Side-chain swaps in a minibinder against a Nitrospira prodomain

The starting design was an 82-residue minibinder modelled on a fervidolysin-like N-terminal prodomain domain-containing protein from Nitrospira, possibly just one domain of it. All structures and binding outcomes here were computed, not measured.

Target: MLVKFKGGVSPERIAAILKDNRTDVITELQRERLYHVRILDDRSVESAITRLISYREVEYAEPNYLYDTQK

Starting design: SRRRRFNLLIPERELAKIVEEIAKEHGIDPKEDPKEILKALMEEGLLSEVPEPEPDAVSGEEMEKAFKEEGYEPIVDAILSL

The binder's first strand paired with the target's C-terminal strand along Y65, Y67 and T69, and binder V58 and G60 made further backbone hydrogen bonds to target N64 and L66. The loop after the binder's strand lay across target L2, L34 and Y60, while binder E21, E25 and E44 formed salt bridges with target R31. Every swap below was made in the binder, on the working design, meaning the best so far.

1. Against the starting design, F6Y/D56W was predicted to make a better binder. Strand residue 6 kept its backbone pairing with target Y67 and its packing on T69. In the loop, D56 had rested on target I39 and V45; tryptophan also reached M1 and R38 and hydrogen-bonded to N64. A large ring plausibly suited this mostly nonpolar patch, though neither swap was tested alone. Both were carried forward.

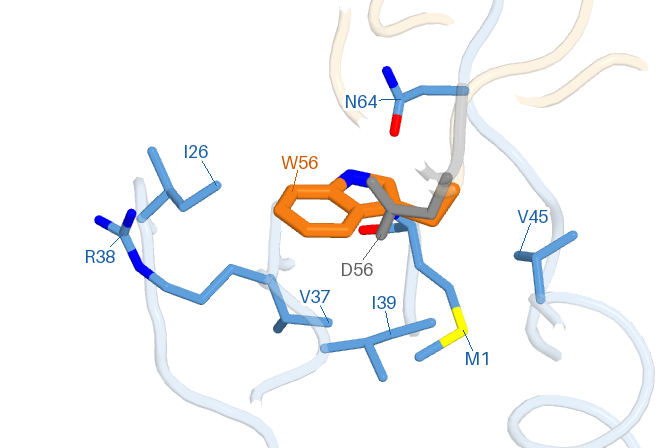
D56W with target M1, R38, I39, V45 and N64, showing the old side chain in gray, the new in orange and the target in blue. These views use one predicted model apiece and draw its polar contacts as dashes; the discussion ignores those that don't recur across predictions.

2. Computed for E25D/V50A: weaker binding to the target. E25, on the first helix, lost its salt bridge with target R31, perhaps because aspartate was too short. Loop position 50 only grazed target L66 either way. The pair was dropped.

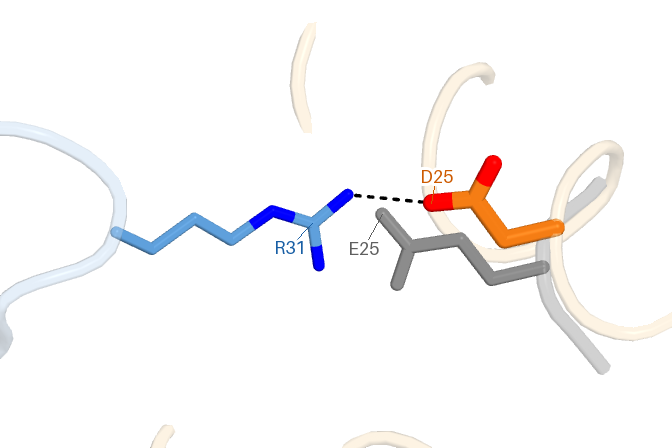
E25D beside target R31.

3. With E12K/E64T in place, predicted binding rose. Loop residue 12 lost a hydrogen bond to target Y65 but kept its packing there and its backbone bond to E62, an acid that lysine may have suited better. On the third helix, E64 had made no lasting contact, whereas T64 hydrogen-bonded to target Y67. Binder V76 also settled on that ring. Both swaps joined the working design.

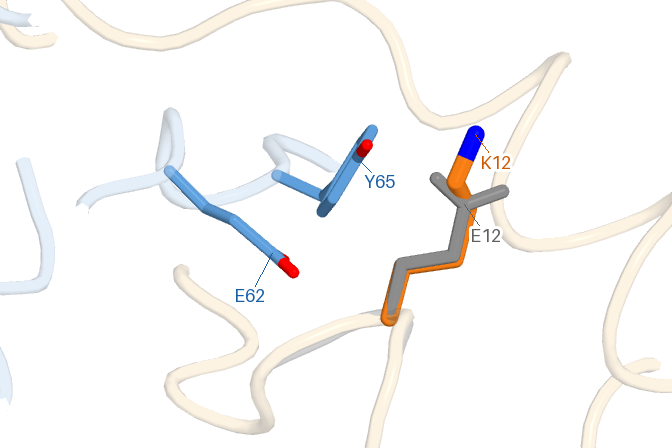
E12K beside target E62 and Y65.

4. P11A, in the loop after the binder's strand, weakened modelled binding. Proline had packed on target L2, L34 and Y60; alanine reached only Y60, and binder V76 and L80 came away from target Y67. The proline ring probably both filled a hydrophobic patch and stiffened the loop. P11 stayed.

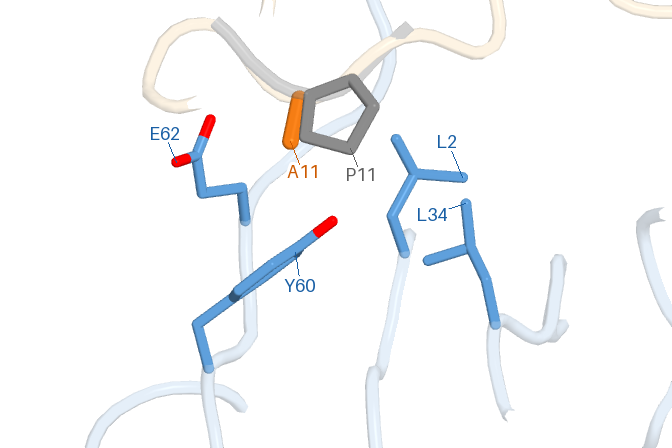
P11A among target L2, L34, Y60 and E62.

5. Per the model, E54F/W56D probably impaired recognition of the target. Loop residue E54 traded hydrogen bonds with target H36 and N64 for packing on I26 and H36. D56 gave up tryptophan's contacts with target R38 and N64, though it bonded to the M1 backbone. Either loss could have mattered, and neither swap was kept.

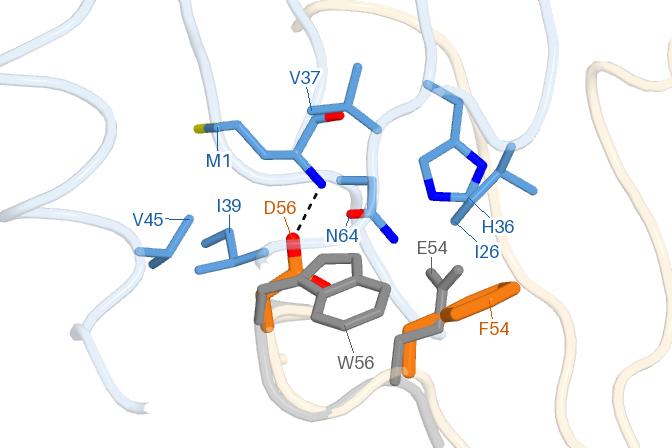
W56D and E54F with target M1, I26, H36, I39, V45 and N64.

6. Applied to the working design, K12A/R13K was predicted to disfavor binding. Both loop residues kept their contacts, including the salt bridge from position 13 to target E62, and only binder V76 slipped off target Y67. The contacts did not really explain the result. The pair was discarded.

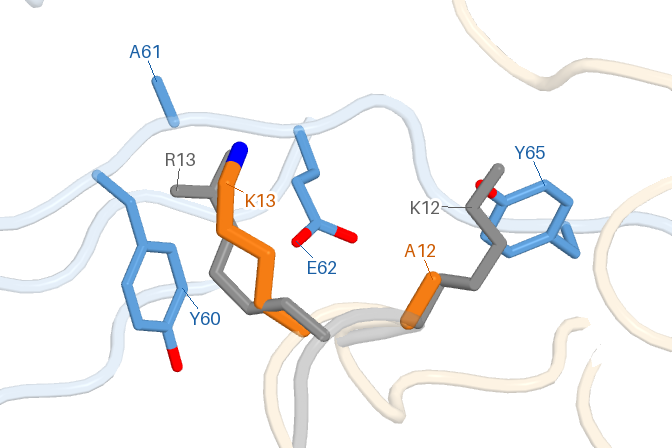
R13K and K12A near target Y60, E62 and Y65.

7. Against the working design, L9V/S81W was predicted to leave a poorer binder. Loop residue L9 had spanned target L2, L29, H36 and N64; the shorter valine met only L2 and H36, likely underfilling the site. S81, on the last helix, had brushed target K71, and tryptophan found no stable partner. Neither was retained.

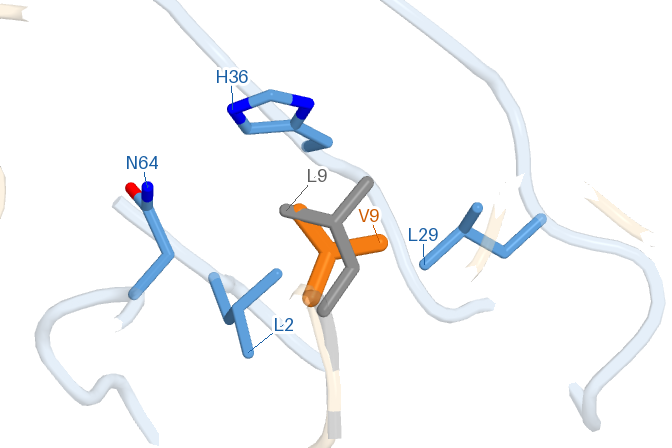
L9V among target L2, L29, H36 and N64.

8. Computed for N7E/W56D: essentially unaltered binding. Strand residue 7, previously in faint contact, gained a hydrogen bond to target N64. D56 again covered less than tryptophan, and binder E54 exchanged its hydrogen bonds for packing on target I26 and R38. Either E7 compensated, or W56 mattered less than its contacts suggested. The working design stood.

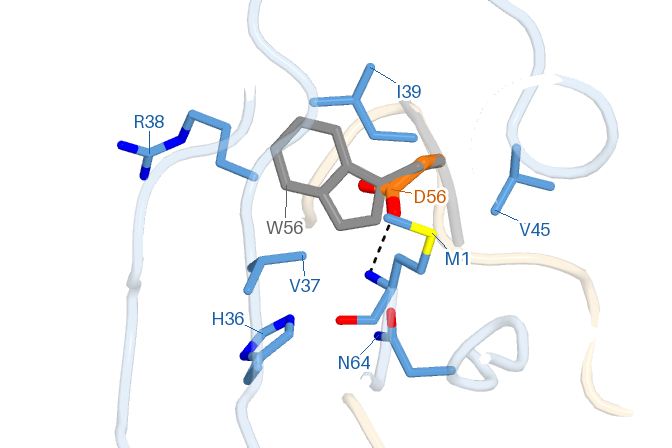
W56D with target M1, R38, I39, V45 and N64.

9. With R2S/P51E in place, predicted binding stayed about level. R2 had only skimmed the target's C-terminus, and S2 paired with the K71 backbone there. Loop position 51 made no sustained contact before or after. These peripheral sites seemed tolerant, and the swaps were not adopted.

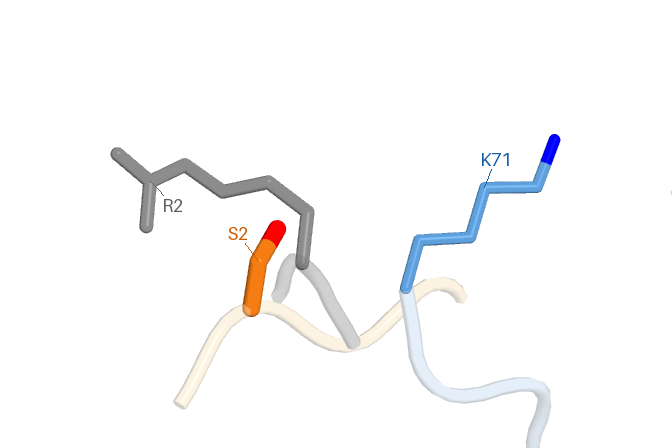
R2S beside target K71.

10. N7G/F67Y, in the binder's strand and third helix, sharply weakened modelled binding. Both positions touched the target only lightly before and after. Elsewhere, binder K17 lost its salt bridge to target E32, and binder L80 left target Y67. Glycine may have loosened the strand, or the new hydroxyl may have disturbed helix packing, but direct contacts did not account for so large a fall. Both were rejected.

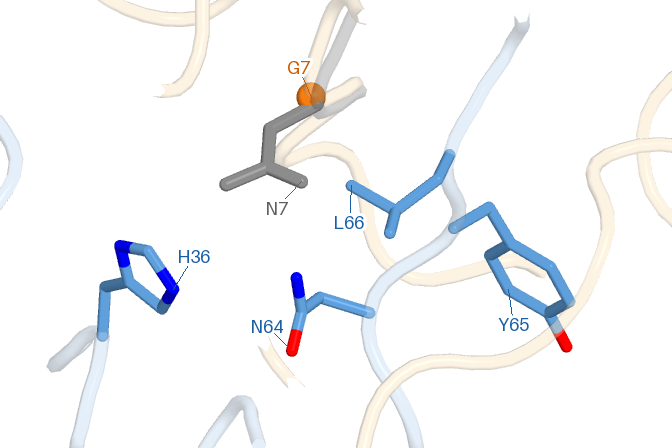
N7G near target H36, N64, Y65 and L66.

11. Per the model, I10L/A57S probably left recognition of the target intact. Loop residue 10 remained at the fringe of target L2 and Y65. S57, in the later loop, packed on target N64, which alanine had only brushed, while binder K17 lost its bridge to target E32. These small changes may have cancelled. Neither swap was kept.

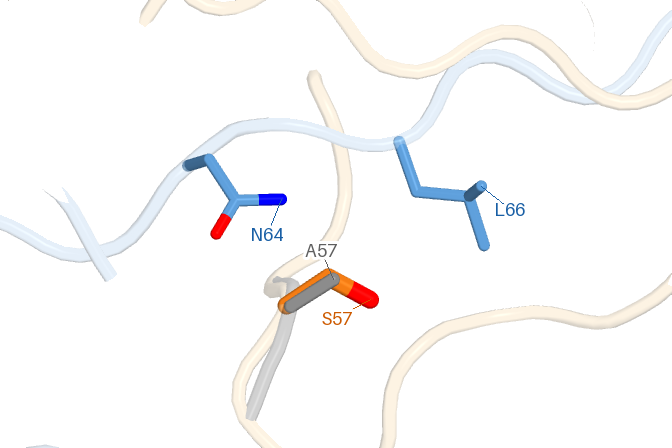
A57S beside target N64 and L66.

12. Applied to the working design, E14A was predicted to favor binding. This loop glutamate had formed a salt bridge with target K4, and had hydrogen-bonded to and packed on Y60. Alanine gave all that up and touched target E32 instead. Binder I18 and L46 now packed on target R31, and binder K17 no longer sat near the like-charged target K4. The smaller residue apparently let the first helix seat better, outweighing the lost polar bonds. E14A was carried forward.

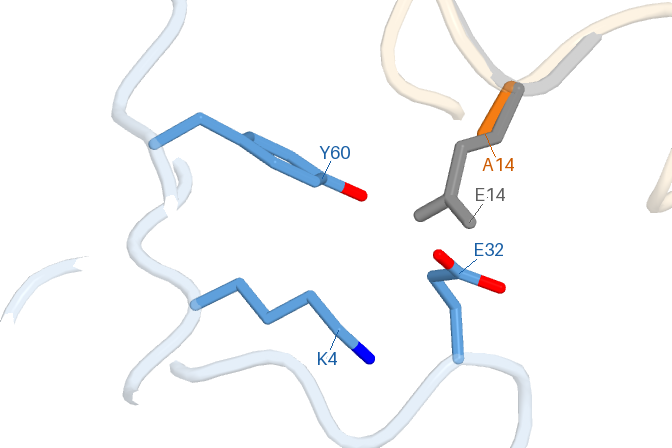
E14A among target K4, E32 and Y60.

13. Against the working design, Y6F/E44L was predicted to give a poorer binder. Strand residue 6 kept its backbone pairing and regained packing on target T69. On the second helix, leucine could not replace E44's salt bridge with target R31, and the recently gained contacts of binder A14, I18 and L46 disappeared. The lost charge seemed the likelier cause, though it was not isolated. The pair was dropped.

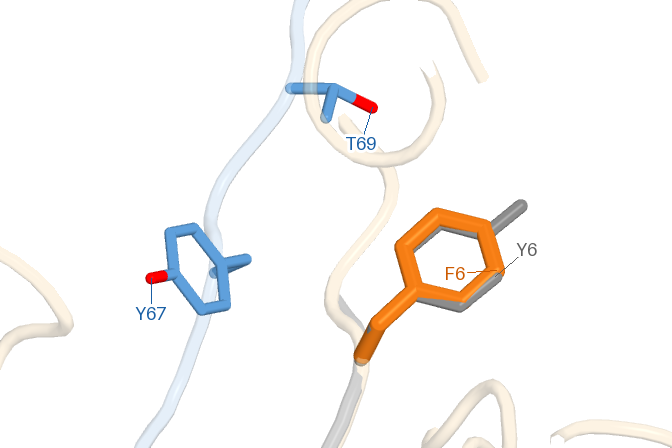
Y6F beside target Y67 and T69.

14. Computed for V58I: much the same binding. Both loop residues packed on target P63 and Y65 and paired with the backbone of N64 and L66, so the extra carbon apparently had little to add. V58 stayed.

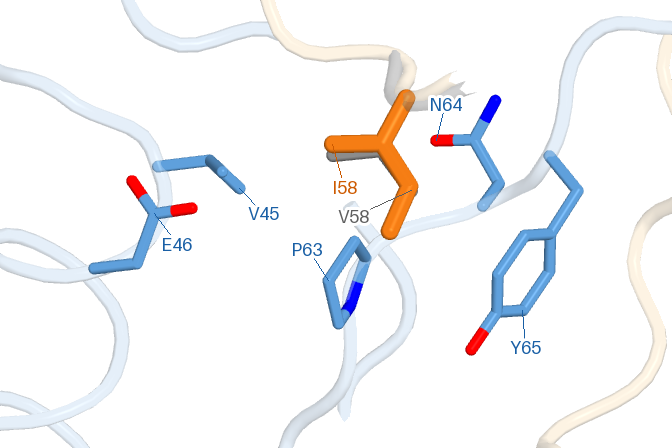
V58I near target V45, P63, N64 and Y65.

15. With E44Y/T64F in place, predicted binding fell steeply. Y44 packed on target R31 in place of the salt bridge, and F64 packed on target Y67 in place of threonine's hydrogen bonds. Binder A14 and I18 again lost contact. Aromatic bulk seemed a poor substitute for polar pairing at one or both helix sites. Neither swap was retained.

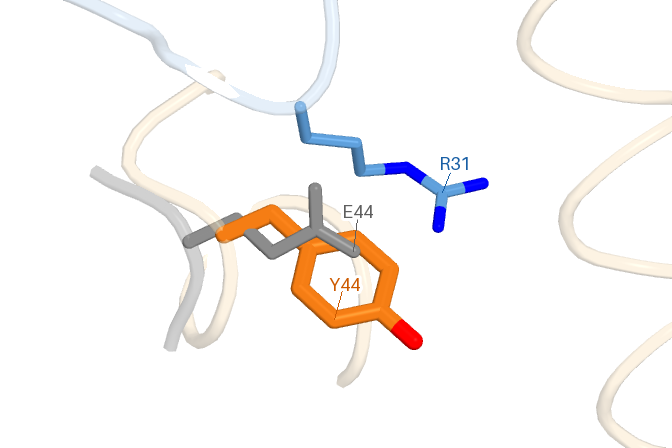
E44Y beside target R31.

16. G60H, at the start of the binder's third helix, left modelled binding roughly as it was. Backbone pairing with target L66 survived. Histidine packed on target Y67, but the backbone hydrogen bond to that residue and binder V76's packing on it were lost, apparently an even trade. G60 stayed.

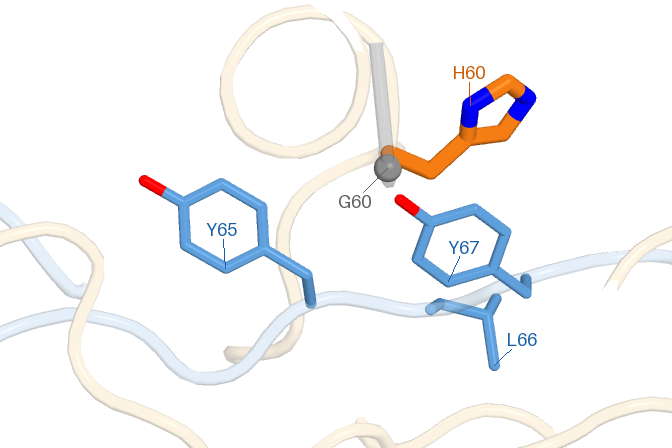
G60H near target Y65, L66 and Y67.

17. Per the model, L8M/R13W probably impaired recognition severely, and the binder could not be placed reliably. Strand residue L8 had paired with target Y65 and packed on Y67; loop residue R13 had packed on target Y60 and bridged to E62. Losing that charge while adding bulk was a plausible cause, but there were no trustworthy new contacts to check, and L8M may have contributed. Both were discarded.

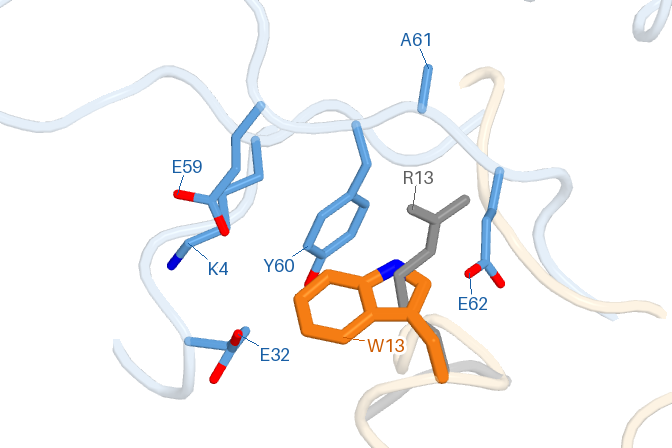
R13W, laid onto the earlier design's pose, among target K4, E32, E59, Y60 and E62.

The best design overall was design 12, carrying F6Y/E12K/E14A/D56W/E64T. It was predicted to bind far better than the start, with a confidently modelled interface.

Final design: SRRRRYNLLIPKRALAKIVEEIAKEHGIDPKEDPKEILKALMEEGLLSEVPEPEPWAVSGEEMTKAFKEEGYEPIVDAILSL

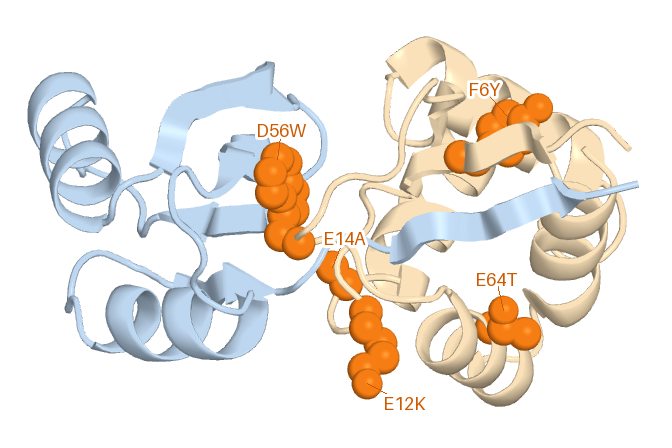
The whole final complex, with the target pale blue, the binder pale orange and side chains that differ from the start as orange spheres.

For this target, the predictions favored backbone pairing along its C-terminal strand, through binder R4, Y6, L8, V58 and G60. On the hydrophobic patch around target L2, they favored proline at binder 11 and, less certainly, a full-length leucine at 9. A small residue at binder 14 did better than glutamate, despite the lost salt bridge. Evidence from paired swaps pointed to glutamates at binder 25 and 44 facing target R31, basic residues at 12 and 13 near target E62, and a small polar residue at 64 beside target Y67. Tryptophan at binder 56 covered more of the target but was not shown to be essential.

The predictions argued against trimming binder 9 or 11, shortening or neutralizing the acids facing target R31, and putting aromatics in place of polar residues at binder 13, 44, 54 or 64. Glycine at binder 7 combined with tyrosine at binder 67 was also strongly disfavored. Of these warnings, only the one for position 11 rested on a lone swap.